Side-chain edits in a nanobody against a TusA family sulfurtransferase

The target was a TusA family sulfurtransferase from Paracoccaceae, or possibly one domain of that protein. Its site combined a helical face, from Pro41 to Gln52, with neighboring strands carrying Thr57 to Val61, Glu63 and His68.

Target sequence: MLYDHHLDVKGALCPIPVIKAKKVLAKMSNGQRLLVETSDPVAQLDIPHMCQQFGFTLLEVEEVGGGHTFLVQK

Starting nanobody (VHH), 122 residues: QVQLQESGGGLVQAGGSLRLSCAASGTFESLVFAGWYRQAPGKERELVASINSNDLTFYADSVKGRFTISRDNAKNTVYLQMNSLKPEDTAVYYCAVLVLSKDGRTIFYLYWGQGTQVTVSS

Structure prediction before any mutation:
Amino acid sequence: MLYDHHLDVKGALCPIPVIKAKKVLAKMSNGQRLLVETSDPVAQLDIPHMCQQFGFTLLEVEEVGGGHTFLVQK
Amino acid sequence: QVQLQESGGGLVQAGGSLRLSCAASGTFESLVFAGWYRQAPGKERELVASINSNDLTFYADSVKGRFTISRDNAKNTVYLQMNSLKPEDTAVYYCAVLVLSKDGRTIFYLYWGQGTQVTVSS
Repeated sequence: MLYDHHLDVKGALCPIPVIKAKKVLAKMSNGQRLLVETSDPVAQLDIPHMCQQFGFTLLEVEEVGGGHTFLVQK
Repeated sequence: QVQLQESGGGLVQAGGSLRLSCAASGTFESLVFAGWYRQAPGKERELVASINSNDLTFYADSVKGRFTISRDNAKNTVYLQMNSLKPEDTAVYYCAVLVLSKDGRTIFYLYWGQGTQVTVSS
């Protein structure tokens, strides 16, 4: 899927991926999409949890190279 | 809607074992991954173990070698086998599942169980 913004947090551990994703999403326009690249296994639940808490839509979850990518729509 | 039924908690002596179950029911396309979080009084909720649709597992360092996560896809149920329990394992354990919606859009939703108490006495 296409995305408007990209955040690479591979190598970062909890809580850094969520903290950085929140900062990027706060500055985005509604309807824009952020691709988040993670390697921390905790992100598998932490990113979806963030989406639930803030009302973002989780459009994709893909396993890539031992980590996961998330496509989040504001 | 998706509902989670947790069971298997309780009081156990240190060194004992418990098996937690989390059964997902309702309308969804597939269960993408599941995990168990725990929260002790006055502490933050922490991920204990997780399993994805390819049976790839993760364990917190504090439980490695003692806890085993598994799943039964036919029953949409996730299990946490907890062996060699310690007083510091005392917490409310929450099941969490990420599902793929059954509508025409590929949207992922996170659901949480209501929690089950595990108490390990010394």

Numbering ran sequentially along each chain and followed no antibody scheme. All structures and effects on binding were computed, and none was tested by experiment. Each design was made from the best one so far, called the parent, and all edits were in the binder.

1. In N52S/F58L/L98I/F108Y, binder Asn52 had grazed target Gln44, Glu63 and His68, and Phe58 had covered target Pro41 and Val42. In CDR3, Leu98 had met target Pro48 and Leu58, while Phe108 lay along target Leu58 to Val61, sharing a backbone hydrogen bond with Leu58. The design was predicted to be a weaker binder than the parent and was dropped. No reliable complex emerged, so no edit could be singled out.

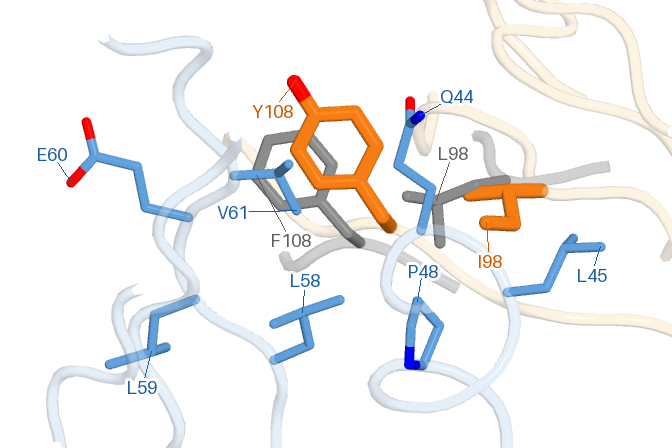
F108Y and L98I are shown near target Pro48 and Leu58 to Val61, with old side chains gray, new ones orange and target residues blue. Here and below, any dashes link polar atoms that lie close in one sampled model; only those that persist from model to model count as bonds in the text.

2. F58Y added a hydroxyl to the CDR2 ring that had rested on target Pro41 and Val42. Its predicted effect on binding was favorable, and it was carried forward. Tyr58 kept Pro41 but no longer met Val42, so the contacts did not explain the gain.

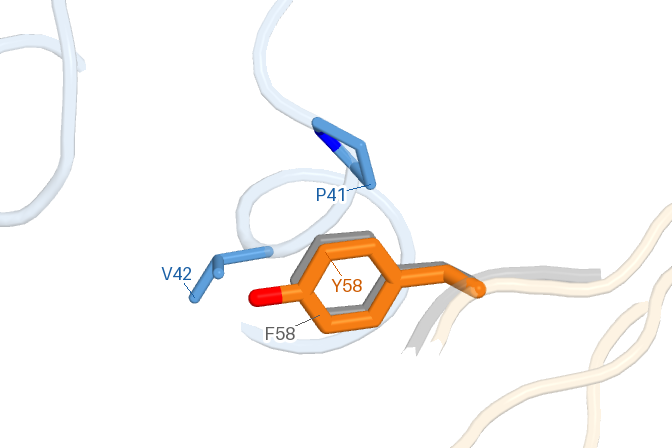
F58Y is shown beside target Pro41 and Val42.

3. I107E placed an acid in CDR3 where isoleucine had leaned on target Thr57. Carrying it, the binder was modeled as impaired in binding, and the parent stayed. Glu107 still reached Thr57, but framework Leu47 lost target Val42. The carboxylate gained no charged partner and may have paid a penalty for shedding water.

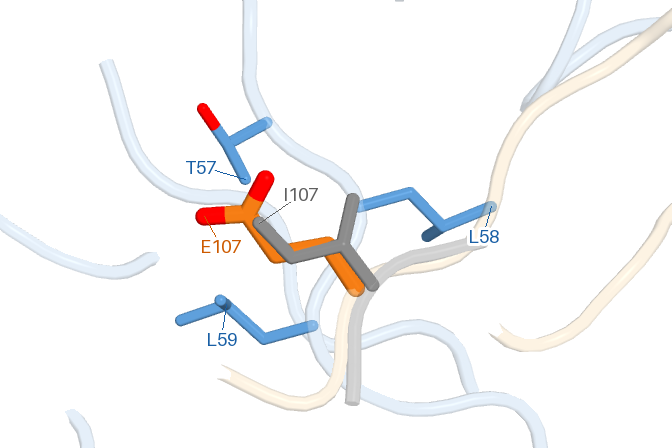
I107E is shown with target Thr57, Leu58 and Leu59.

4. F108G removed the ring that had lain along target Leu58, Leu59, Glu60 and Val61. When this edit was made, predicted binding fell sharply, and it was discarded. The binder could not be placed with confidence. Glycine can still form backbone hydrogen bonds, so the likely causes were the lost side-chain surface and a more flexible loop.

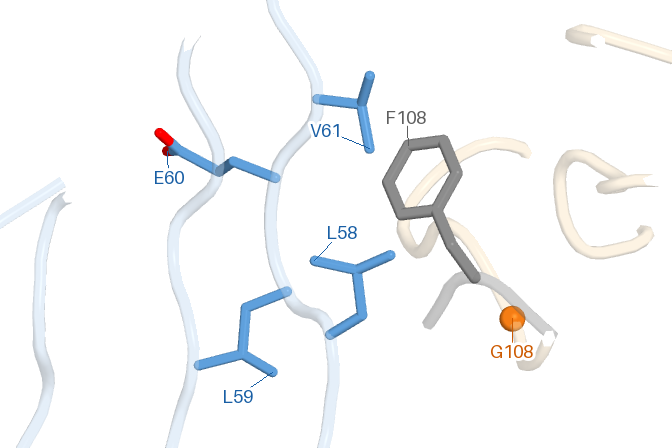
F108G is shown against target Leu58 to Val61, with the variant laid onto the parent's pose.

5. L98M/L110M changed both CDR3 leucines that had touched target Pro48. Leu98 had also met target Leu58, while Leu110 had met target His49 and made a backbone hydrogen bond to Gln52. The design was a far weaker predicted binder and was set aside. Its position on the target was uncertain. Methionine is nonpolar but longer and more flexible than leucine, so shape may have mattered at either position or both.

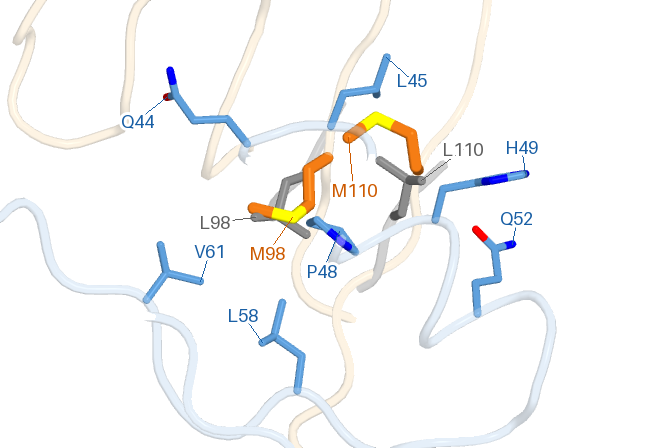
L110M and L98M are shown near target Pro48, His49, Gln52 and Leu58.

6. F33Y/S50L/L56P/L98I spanned all three CDRs. In the parent, Phe33 had contacted target Gln44, Leu45, Val61, His68 and Phe70, and Leu98 had met target Pro48 and Leu58. Binder Ser50 and Leu56 had only brushed target Gln44 and Glu63, respectively. The computed effect was strongly unfavorable, and the edits were dropped. No dependable structure resulted. Crowding near Gln44 or a proline-distorted CDR2 was possible, but neither was isolated.

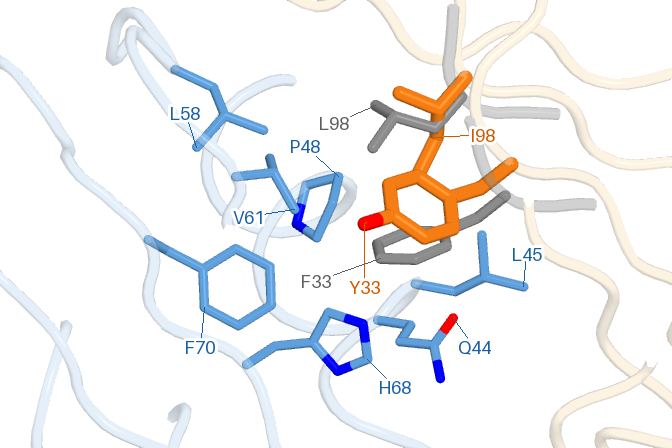
F33Y and L98I are shown among target Gln44, Leu45, Pro48, Val61, His68 and Phe70.

7. F33Y/L98T/F108V/L110Y altered the binder's ring beside target Gln44 and Leu45, its leucines on target Pro48, and its ring along target Leu58 to Val61. With these edits, modeled binding was severely impaired, and the parent remained. The complex was not reliably predicted. Changing size or polarity across so much of the nonpolar contact surface probably spoiled the fit, though each edit's share was unknown.

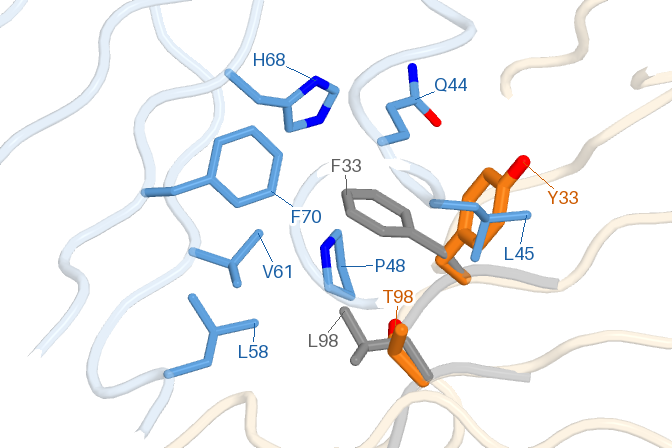
F33Y and L98T are shown near target Gln44, Leu45, Pro48 and Leu58, with the variant laid onto the parent's pose.

8. I107V shortened by one carbon the side chain resting on target Thr57. Predicted binding stayed about where it was, and isoleucine was retained. Val107 preserved the contact, suggesting that a smaller nonpolar group served here where glutamate had not.

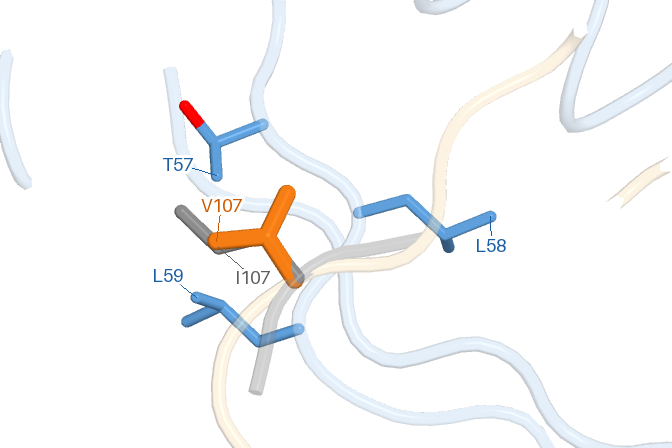
I107V is shown with target Thr57, Leu58 and Leu59.

9. Y58W/I107L enlarged the CDR2 ring on target Pro41 and moved the branch point of the CDR3 side chain on target Thr57. The design was a stronger predicted binder and became the parent. Trp58 covered both Pro41 and Val42, and Leu107 reached target Leu59 as well as Thr57. Either could have helped by burying more nonpolar surface, but their contributions were not separated.

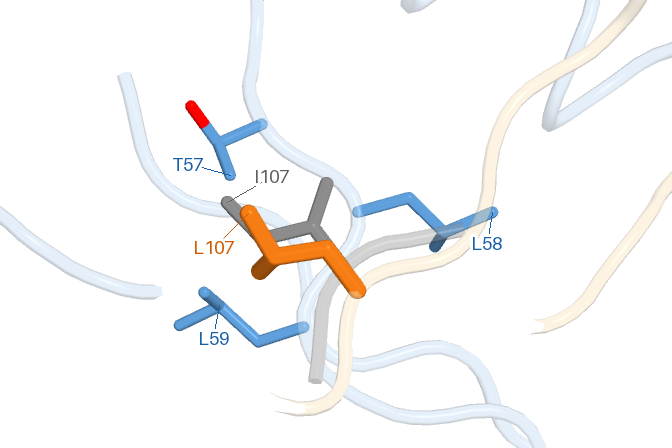
I107L is shown with target Thr57, Leu58 and Leu59.

10. F33I replaced the CDR1 ring that had touched target Gln44, Leu45, Val61, His68 and Phe70. The predicted effect was favorable, and the edit was kept. Ile33 retained only Gln44 and Leu45, but new hydrogen bonds joined binder Ser50 to target Gln44 and binder Asn52 to target Glu63 and His68. The smaller side chain may have let CDR2 settle against these polar partners, outweighing the lost ring contacts.

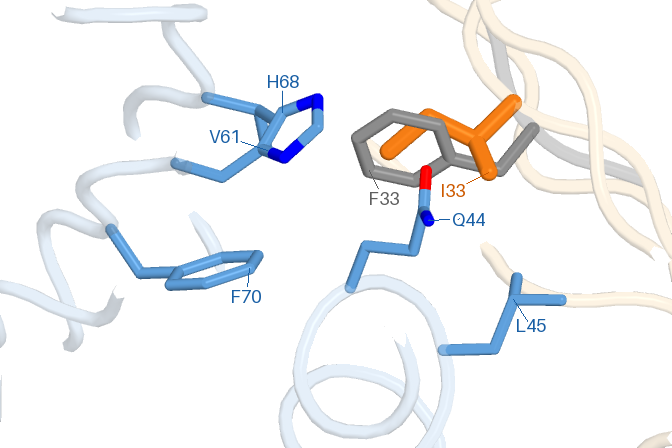
F33I is shown among target Gln44, Leu45, Val61, His68 and Phe70.

11. G35P put proline at the end of CDR1, where glycine had made slight contact with target Leu45. Carrying it, the binder was predicted to be greatly impaired, and the edit was rejected. No trustworthy binding arrangement appeared. Proline adds bulk and lacks a backbone amide hydrogen, so it may have crowded Leu45 or disturbed the nanobody's own strand.

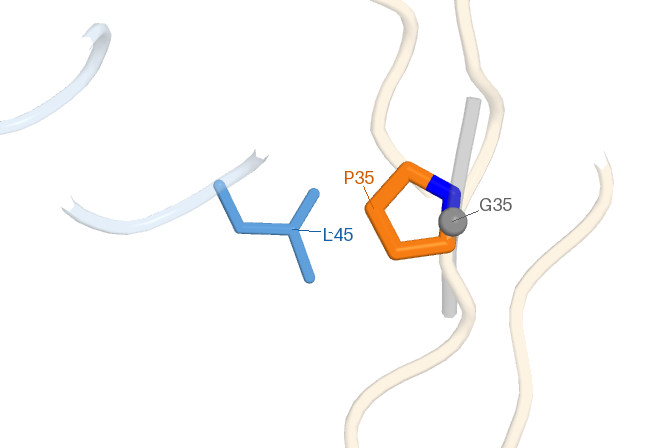
G35P is shown beside target Leu45.

12. N54R introduced a positive charge in CDR2 where asparagine had hydrogen-bonded to target Glu63. Computed binding was essentially unchanged, and the parent stood. Arg54 formed a salt bridge with Glu63, but binder Asn52 lost its bond to target His68 and binder Leu56 left target Gly66. These losses may have canceled any benefit from the charge pair.

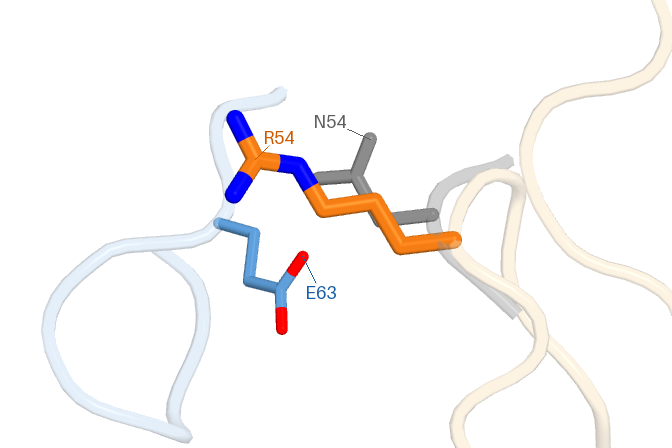
N54R is shown beside target Glu63.

13. W58H/L110I changed the ring covering target Pro41 and Val42, along with the leucine engaging target Pro48, His49 and Gln52. The design was a much weaker predicted binder and was abandoned. His58 kept only Pro41. Ile110 retained its neighbors and added target Leu45, but lacked the backbone bond to Gln52. Binder Trp112 also lost its bond to Gln52, and Leu98 left target Leu58. A smaller, more polar ring or a shifted CDR3 could have been responsible.

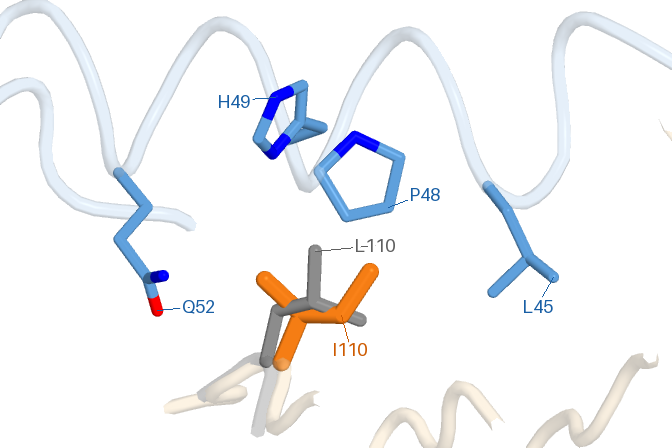
L110I is shown with target Leu45, Pro48, His49 and Gln52.

14. L110H put an imidazole where leucine had nestled against target Pro48 and His49, with its backbone bonded to Gln52. The modeled effect was highly unfavorable, and leucine stayed. The bound arrangement was too uncertain to interpret. A flat, polar ring was probably a poor substitute for leucine's branched hydrocarbon on this helix.

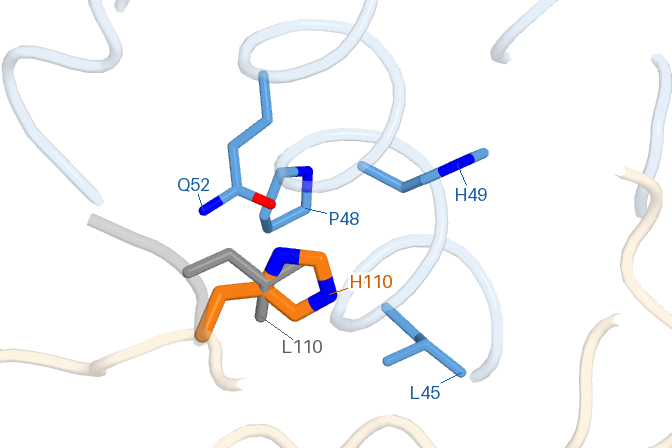
L110H is shown with target Leu45, Pro48, His49 and Gln52.

15. In L31I/N52T/N54R/F108Y, binder Leu31 had made no steady contact, Asn52 had bonded to target Glu63 and His68, and Asn54 to Glu63. Phe108 had lain along target Leu58 to Val61. With these edits, predicted binding improved, and all were carried forward. Ile31 remained without a steady partner, Thr52 only skimmed target Gln44 and His68, and Arg54 formed a salt bridge with Glu63. Tyr108 preserved the strand contacts and backbone bond. Binder Ile33 gained target His68, while Leu56 lost target Gly66 and Leu98 lost target Leu58. Since N54R alone had been neutral, the gain presumably involved the other edits or their combination.

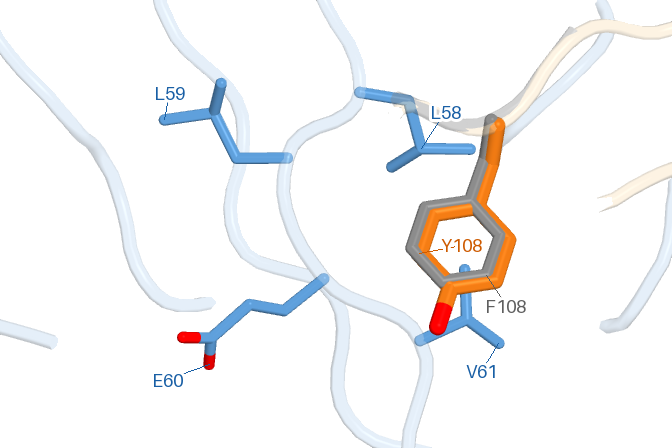
F108Y is shown along target Leu58, Leu59, Glu60 and Val61.

16. G35S/L98N introduced polar side chains where binder Gly35 had grazed target Leu45 and Leu98 had met target Pro48 and Val61. Predicted binding dropped steeply, and the pair was discarded. The model offered no credible complex. Serine may have crowded Leu45, or asparagine may have been stranded among nonpolar neighbors without a hydrogen-bond partner.

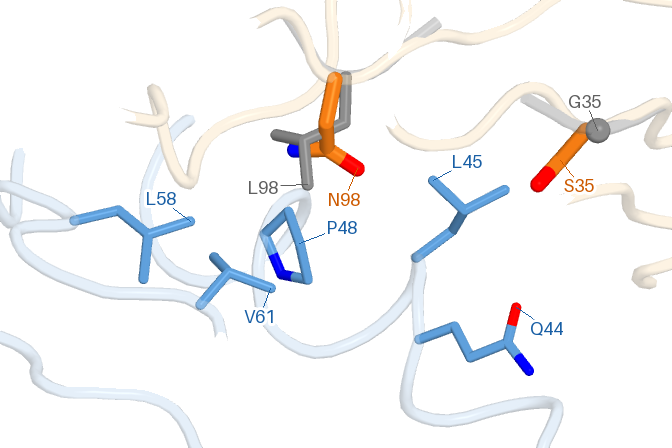
L98N and G35S are shown near target Leu45, Pro48 and Val61, with the variant laid onto the parent's pose.

17. Y108L exchanged the ring along target Leu58 to Val61 for an aliphatic side chain. The design was a far weaker predicted binder and was not kept. Leu108 lost target Leu59 and the backbone bond to target Leu58. Binder Leu107 left target Thr57 and Leu59, and Ile33 left target His68, although Leu98 regained target Leu58. Together with F108G, this suggested that an aromatic ring held CDR3 against the strand.

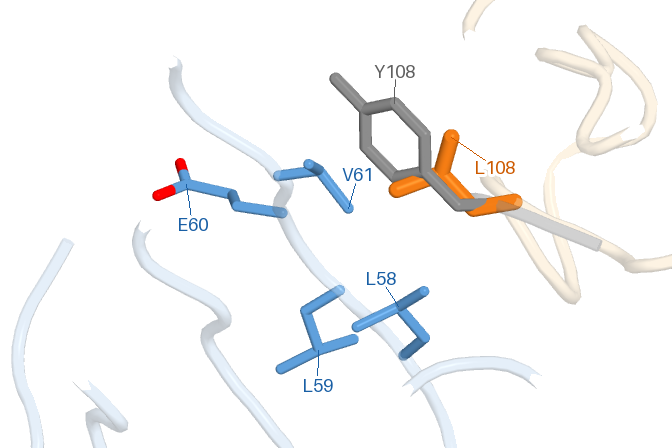
Y108L is shown along target Leu58, Leu59, Glu60 and Val61.

18. L110Q substituted an amide for the leucine that had touched target Pro48 and His49 and bonded through its backbone to Gln52. The computed effect was strongly unfavorable, and the parent was retained. No binding position was established with confidence. As with histidine, a polar group probably could not replace leucine's nonpolar fit.

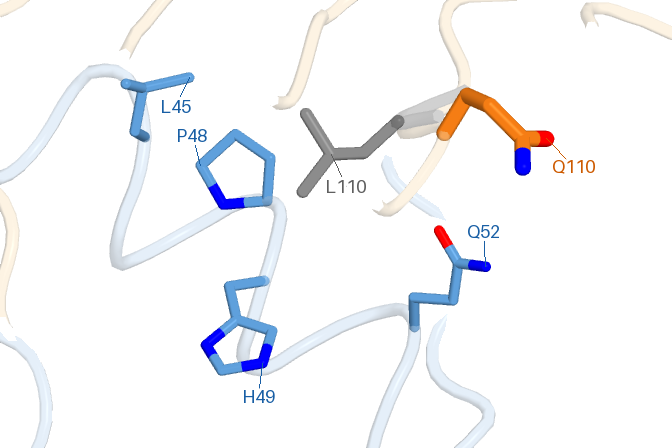
L110Q is shown with target Leu45, Pro48, His49 and Gln52.

Design 15 was the best overall, differing from the start by L31I/F33I/N52T/N54R/F58W/I107L/F108Y. It was predicted to bind far better than the starting nanobody, and its interface was modeled with confidence.

Final sequence: QVQLQESGGGLVQAGGSLRLSCAASGTFESIVIAGWYRQAPGKERELVASITSRDLTWYADSVKGRFTISRDNAKNTVYLQMNSLKPEDTAVYYCAVLVLSKDGRTLYYLYWGQGTQVTVSS

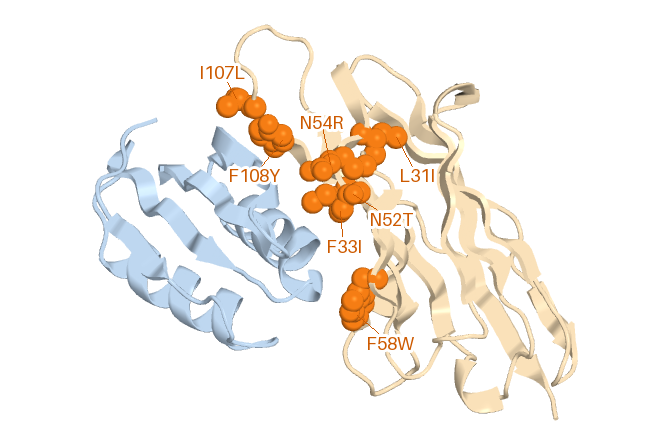
The whole final complex is shown with the target pale blue, the binder pale orange and side chains that differ from the start as orange spheres.

The predictions favored a binder that gripped both the target's strand and its helix. Along target Leu58 to Val61, they favored phenylalanine or tyrosine at binder position 108, with a backbone hydrogen bond to Leu58, and a nonpolar neighbor at 107 against target Thr57. On target Pro48, they favored leucine at binder positions 98 and 110, although 98 was never changed alone. Target Pro41 and Val42 suited a large aromatic at binder 58, while target Gln44 and Leu45 suited the more compact isoleucine at 33.

Polar contacts completed the modeled interface. Binder Ser50 bonded to target Gln44, and Arg54 paired with target Glu63, though that salt bridge gave no gain by itself. In the unedited framework, Tyr37 bonded to target Asp46, Arg45 to target His49 and Trp112 to target Gln52, while Leu47 rested on target Val42.

The predictions argued against losing the ring at binder 108, or placing glutamate at 107, histidine or glutamine at 110, or proline in place of Gly35. They favored side chains that fitted their own patch of the target while letting neighboring residues keep or gain their hydrogen bonds.